Engineer: The target is a DUF2769 domain-containing protein from the Parcubacteria group: MKPIDSQENLIKCICGRCPLYTDCNRGKKEGLFCARQKSVCPLDNTKMCICGACPVYDENKLAGGYFCIKEISEQ

The starting binder is this nanobody, numbered sequentially along its chain: QLQLVESGGGLVQAGGSLRLSCTASGSAGAMGWFRQGPGKEREFVAVIYSNGGRTYYVDSVKGRFTISRDNAKNTLYLQMNSLKSEDTAVYYCAAAIITPTGIDTYWGKGTRVTVSS

Predicted complex (target, then binder):
Amino acid sequence: MKPIDSQENLIKCICGRCPLYTDCNRGKKEGLFCARQKSVCPLDNTKMCICGACPVYDENKLAGGYFCIKEISEQ
Amino acid sequence: QLQLVESGGGLVQAGGSLRLSCTASGSAGAMGWFRQGPGKEREFVAVIYSNGGRTYYVDSVKGRFTISRDNAKNTLYLQMNSLKSEDTAVYYCAAAIITPTGIDTYWGKGTRVTVSS
């Protein structure tokens, strides 16, 4: 189930610390991709996805990964 | 600084199996495998997380590859079954140390897998 875009989930979110997260994402204030939408920035999918280590991912029993590149509905 | 050493690569016929190993010098919150085929960019293969052992695979290997880890030995495994020629690649071990303030990622030097028809 798609997580709720809430302040609680934003606080738990680890997207800003992800190896794929860049200054482009930071400048556009992007984050919480599993609840929101994929990034508008060019991101490097050769880097390790850490979505499965995120509390929001675990609490919402998500599957898949790389939500910053690929919409959760596309998985 | 985390060191990663892969092993287990080699030449195998299509339909065969091979098991890759990666020994880490310490523990990590996430470990995974990537591969780079001839003339291709490096691509994600599989990842396993320390919390509950959750795993995630690229679609092309689901049902054929199994990622696992032995936390006591700091060792990551990739069991590759039903190998195809398109699985030919250098396989890289990767690890992430996840802390409250940051994430550090590390890469091995790779082990070559060649699948012949």

Analyst: However plausible they seem, the structures and binding effects here are all computed, not measured.

Engineer: If the binder's Tyr49Trp variant were made, would it lose grip on the target?

Analyst: No, its grip is predicted to tighten, and it becomes the working design. Both side chains hydrogen-bond to the backbone of target Cys49 and rest against target Ile50 and Gly52. Tryptophan gives up target Ala53 and lies against Cys49 instead. Its broader ring probably fits this stretch better while still supplying a hydrogen-bond donor.

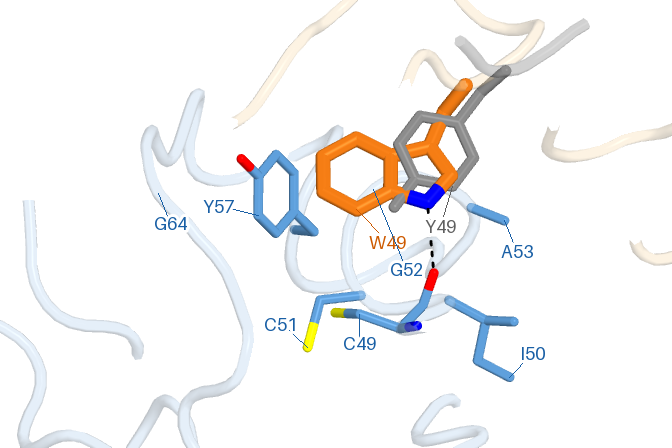
Tyr49Trp is shown with the old side chain gray, the new one orange and target residues, including Cys49, Ile50 and Gly52, blue. Dashes in these pictures mark polar contacts in a single prediction; the text follows the consensus of the predictions, so the two can differ.

Engineer: I'm deciding whether to order Ala30Trp+Thr99Gln. Does it bind better or worse than the working design?

Analyst: Far worse; predicted binding drops sharply. Binder Ala30 grazes target Met48, and the backbone of binder Thr99 hydrogen-bonds to target Arg17. The variant cannot be placed reliably on the target. Tryptophan may crowd the interface, but either mutation could be responsible.

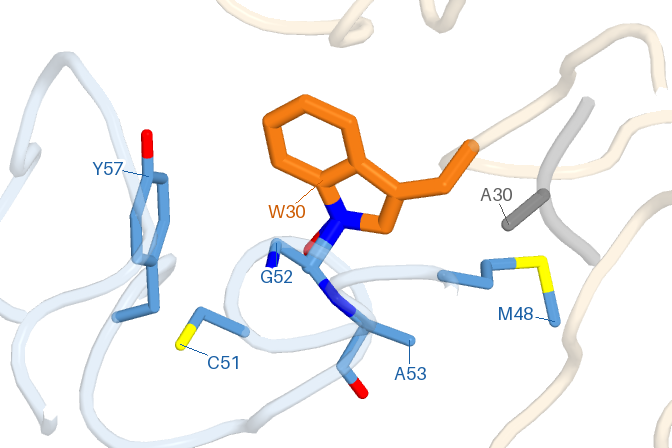
Ala30Trp is shown near target Met48, Gly52 and Ala53.

Engineer: Does Tyr56Arg impair binding?

Analyst: Yes, predicted binding is severely impaired. The binder's tyrosine lies across target Gly64, Gly65 and Tyr66, and no dependable arrangement emerges with arginine. Glycines leave the backbone exposed, which probably suits a flat ring better than a flexible, charged chain.

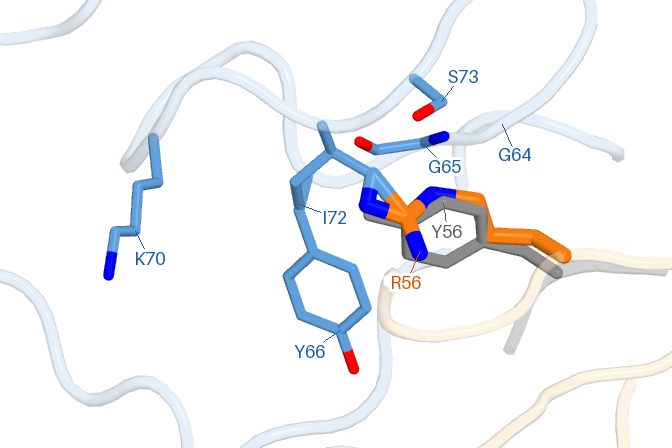
Tyr56Arg is shown beside target Gly64, Gly65 and Tyr66.

Engineer: How does Gly32Leu+Ile103Pro alter the interaction?

Analyst: The modelled interaction is diminished. Binder Gly32 only brushes target Met48, while binder Ile103 sits against target Arg17, Pro19 and Ile50. The new contacts are uncertain. Leucine adds bulk, and proline restricts the backbone and removes its amide hydrogen, so either might disturb the fit.

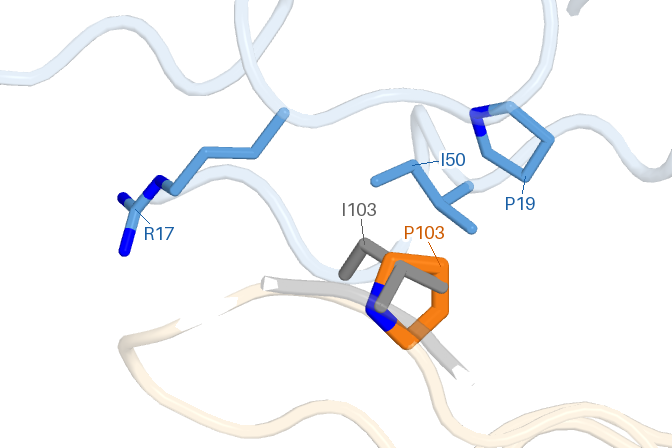
Ile103Pro is shown with target Arg17, Pro19 and Ile50.

Engineer: Would Ile98Val outcompete the working design?

Analyst: No, it is expected to lose. The binder's isoleucine lightly touches target Arg17 and Ala53, whereas the shorter valine makes no lasting contact. The backbone hydrogen bond from binder Thr99 to target Arg17 also disappears, suggesting that the binder's loop shifts.

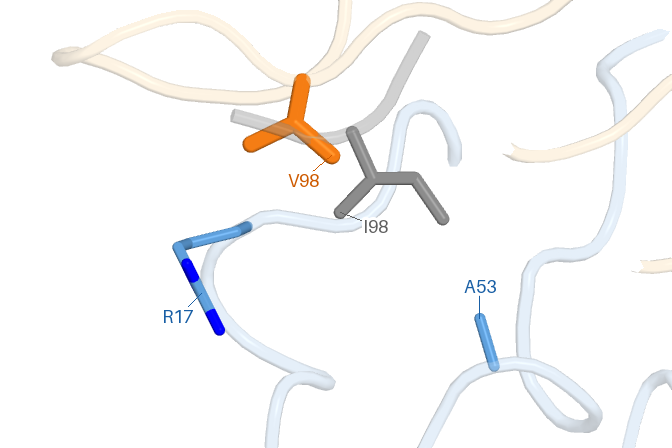
Ile98Val is shown near target Arg17 and Ala53.

Engineer: Would a Trp49Leu+Ile98Phe variant lose grip?

Analyst: Yes, its predicted grip loosens greatly, and no convincing complex emerges. Leucine cannot make tryptophan's hydrogen bond to target Cys49, and phenylalanine may be awkward near target Arg17 and Ala53. Their effects cannot be separated here.

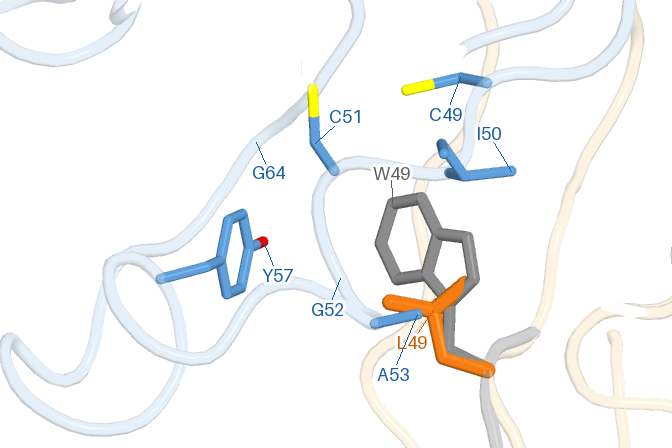
Trp49Leu is overlaid on the earlier design's pose, near target Cys49, Ile50 and Gly52.

Engineer: Suppose I order Arg54Glu. Does it bind better or worse?

Analyst: Worse; computed binding drops. The binder's arginine leans on target Tyr57 and Asp58, forming a salt bridge with the latter. Glutamate's placement is unresolved, but a negative charge so near Asp58 would probably be repelled.

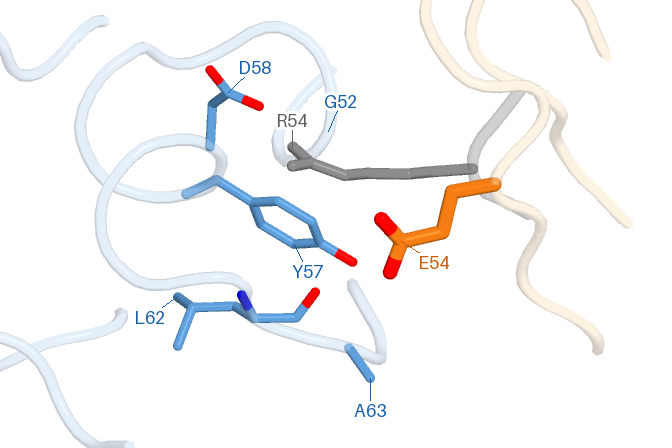
Arg54Glu is overlaid on the earlier design's pose, near target Tyr57 and Asp58.

Engineer: Does Trp49Asn impair binding?

Analyst: Yes, the prediction is a large loss, with no trustworthy bound structure. Asparagine can donate a hydrogen bond, but it is probably too short to reach the backbone of target Cys49 and cover Ile50 and Gly52 as tryptophan does.

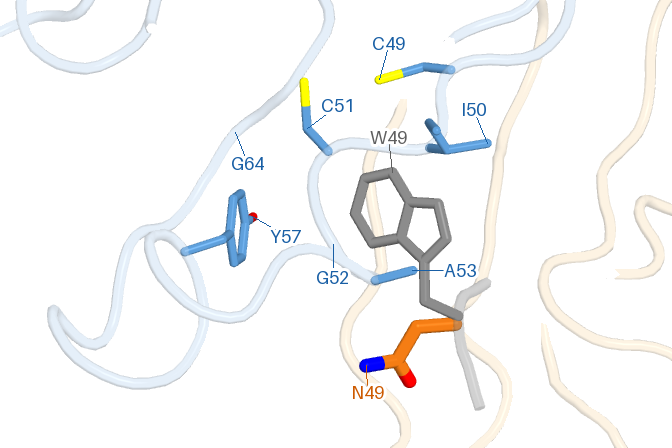
Trp49Asn is overlaid on the earlier design's pose, beside target Cys49, Ile50 and Gly52.

Engineer: State how Ala30Asp alters the interaction.

Analyst: It leaves the predicted interaction about the same, so alanine stays. Aspartate keeps the faint contact with target Met48 and also skims target Ile50 and Ala53, while binder Val47 settles against Met48. These additions apparently bring little net benefit.

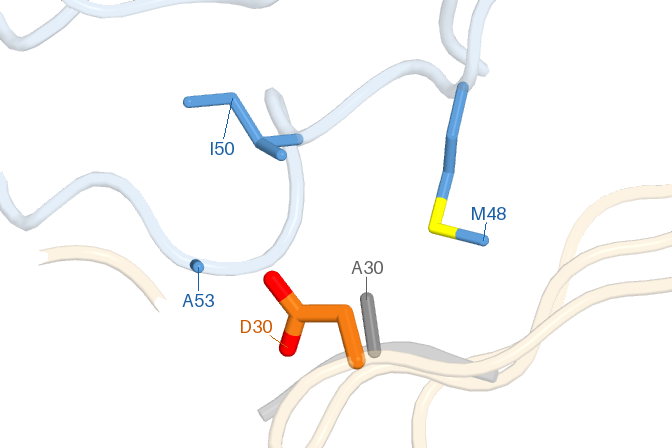
Ala30Asp is shown with target Met48, Ile50 and Ala53.

Engineer: Would Arg54Lys outcompete the working design?

Analyst: Plausibly not; they are predicted to be evenly matched, and arginine stays. Lysine exchanges the contacts with target Tyr57 and Asp58 for a hydrogen bond to the backbone of target Leu62. The salt bridge therefore seems replaceable, at least when the positive charge remains.

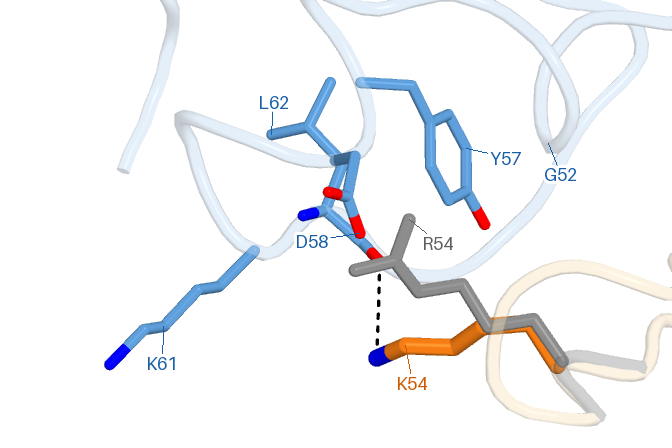
Arg54Lys is shown near target Tyr57, Asp58 and Leu62.

Engineer: If Ile98Gln were made, would it lose grip?

Analyst: No, its modelled grip stays about the same, and it is not carried forward. Glutamine grazes target Arg17 but no longer Ala53. Binder Val47 and Ala96 gain contact with target Met48, and binder Thr105 hydrogen-bonds to that residue's backbone. This may offset two losses: binder Phe34 leaves target Lys47, and binder Thr99 loses its bond to Arg17.

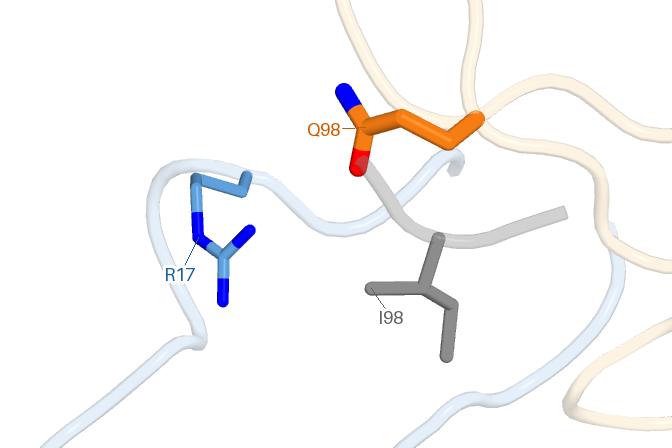
Ile98Gln is shown near target Arg17, with the old binder laid onto the new pose.

Engineer: I'm considering Gly29Asp. Does it bind better or worse?

Analyst: Better; predicted binding improves, and it joins Tyr49Trp in the working design. Glycine has no stable target contact, and aspartate only brushes target Ala53. However, binder Ala30 now rests against target Met48, and binder Ile98 against target Ile50. The benefit may be indirect, with the binder's loop steadied by replacing a flexible glycine.

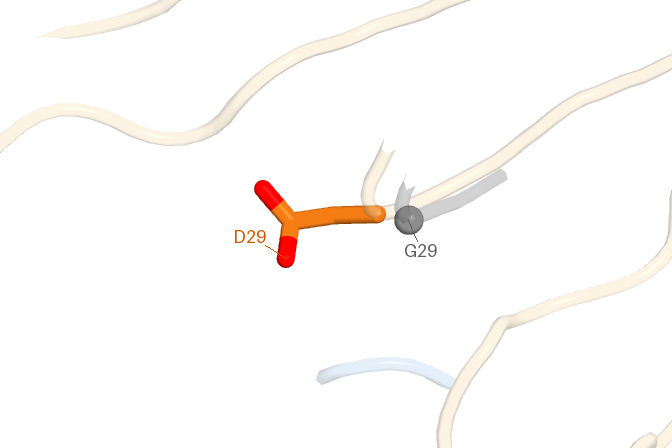
Gly29Asp is shown with no target residue close enough to draw.

Engineer: Does Ile103Val impair binding?

Analyst: No, it improves computed binding and enters the working design. Valine keeps isoleucine's contacts with target Arg17 and Pro19 but drops Ile50. A smaller branched side chain may sit more comfortably, though the contacts alone do not explain the gain.

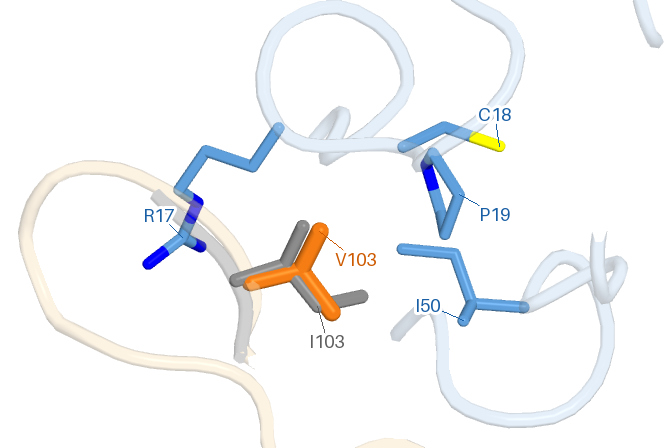
Ile103Val is shown with target Arg17, Pro19 and Ile50.

Engineer: What does Val103Trp do to the interaction?

Analyst: The predicted interaction is greatly diminished. Tryptophan touches target Cys18 as well as Arg17 and Pro19, but binder Thr105 loses its contact with Pro19. The large ring may push the neighbouring part of the binder away, so touching more residues need not mean fitting better.

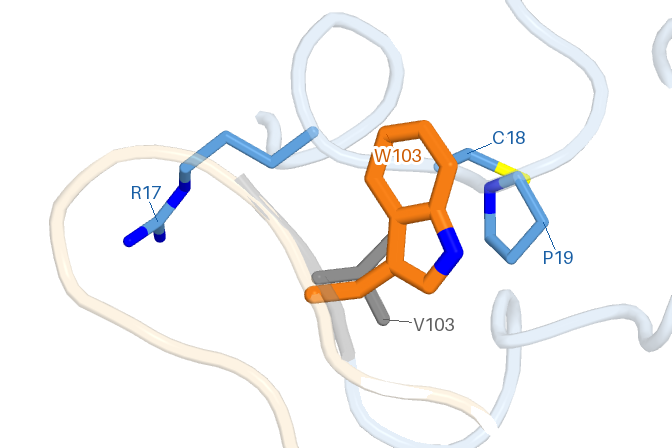
Val103Trp is shown beside target Arg17, Cys18 and Pro19.

Engineer: Would Tyr56Glu+Gly102Asn outcompete the working design?

Analyst: No, it is expected to lose by a wide margin. Glutamate retains target Gly64 but gives up Gly65 and Tyr66. It forms a salt bridge with target Lys70, while binder Asp59 loses its own bridge to that lysine. Binder position 102 skims target Arg17 either way.

A backbone hydrogen bond gained between binder Pro100 and target Arg17, and contact between binder Val103 and target Ile50, do not compensate. Losing the ring is the likelier cause, given Tyr56Arg, but asparagine may contribute.

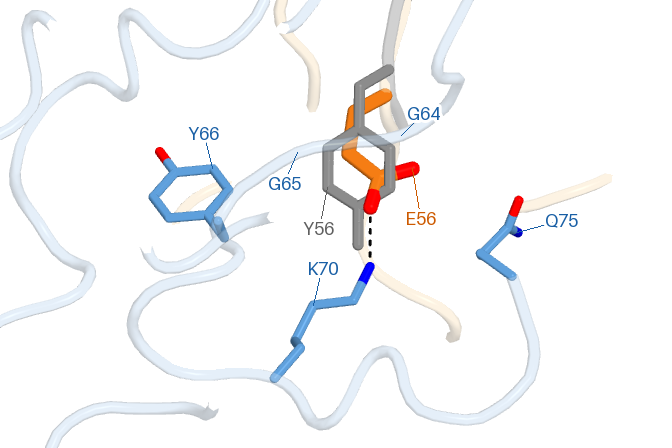
Tyr56Glu is shown with target Gly64, Gly65, Tyr66 and Lys70.

Engineer: Would a Pro100Arg+Val103Thr variant lose grip?

Analyst: No, its predicted grip tightens, and both mutations join the working design. Arginine, like proline, only grazes target Arg17. Threonine keeps valine's contact with target Pro19 and hydrogen-bonds to the backbone of Arg17 through both its own backbone and its side chain. Offering a hydroxyl in a valine-sized shape could explain the gain, but neither mutation is assessed alone.

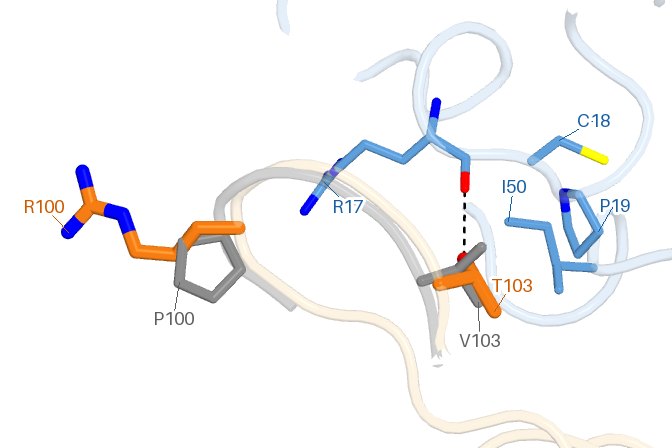
Val103Thr and Pro100Arg are shown with target Arg17, Cys18, Pro19 and Ile50.

Engineer: If I order Trp49Tyr on this background, does it bind better or worse?

Analyst: Worse; predicted binding drops, so tryptophan stays. Tyrosine keeps the hydrogen bond to target Cys49 and the contacts with Ile50 and Gly52, but lies against Ala53 in place of Cys49. Since both residues make that bond, the preference probably reflects how the ring fits.

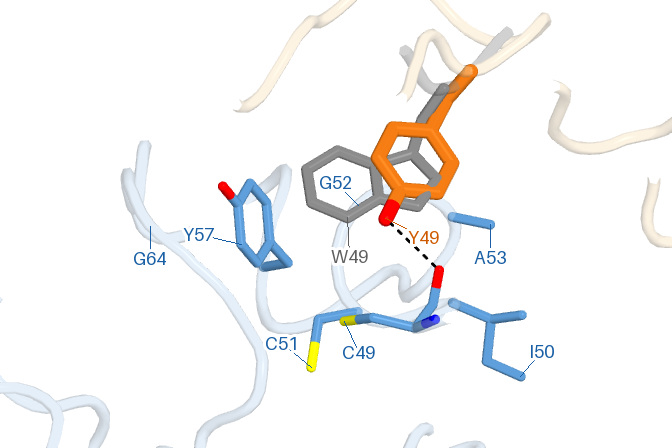
Trp49Tyr is shown near target Cys49, Ile50, Gly52 and Ala53.

Engineer: Which design ranks best overall?

Analyst: The one carrying Gly29Asp+Tyr49Trp+Pro100Arg+Ile103Thr. It is predicted to bind far better than the start, with a confidently modelled interface. Its sequence is: QLQLVESGGGLVQAGGSLRLSCTASGSADAMGWFRQGPGKEREFVAVIWSNGGRTYYVDSVKGRFTISRDNAKNTLYLQMNSLKSEDTAVYYCAAAIITRTGTDTYWGKGTRVTVSS

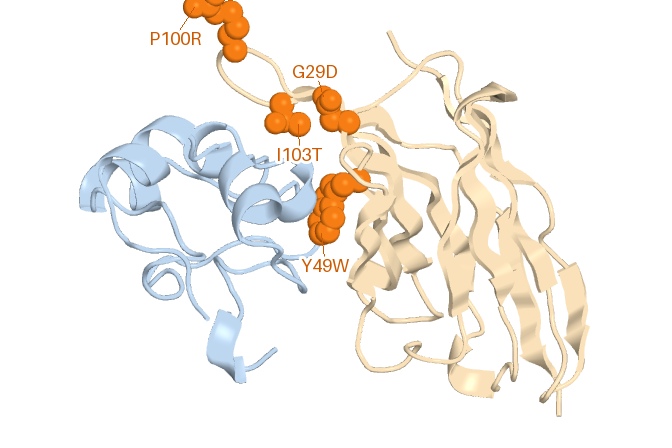
The whole final complex is shown with the target pale blue, the binder pale orange and side chains that differ from the start as orange spheres.

Engineer: What does this target want from a binder?

Analyst: The predictions favor aromatic rings against the target's exposed backbone: binder Trp49 over target Cys49, Ile50 and Gly52, and binder Tyr56 across target Gly64 to Tyr66. At binder position 103 they favor a small branched residue beside target Arg17 and Pro19, with hydrogen-bonding threonine ranking best in combination with binder Arg100. They also favor arginine or lysine at binder position 54, and aspartate over glycine at 29.

Around these, binder Ala30, Phe34 and Ala96 meet target Met48, binder Ile98 meets target Ile50, and binder Phe44 meets target Tyr66. Binder Asp59 pairs with target Lys70, while binder Thr99 and Thr105 engage target Arg17 and Pro19, respectively.

On the binder, the predictions argue against a small residue at 49, a charged replacement for the ring at 56, a negative charge at 54, valine at 98 and a bulky ring at 103.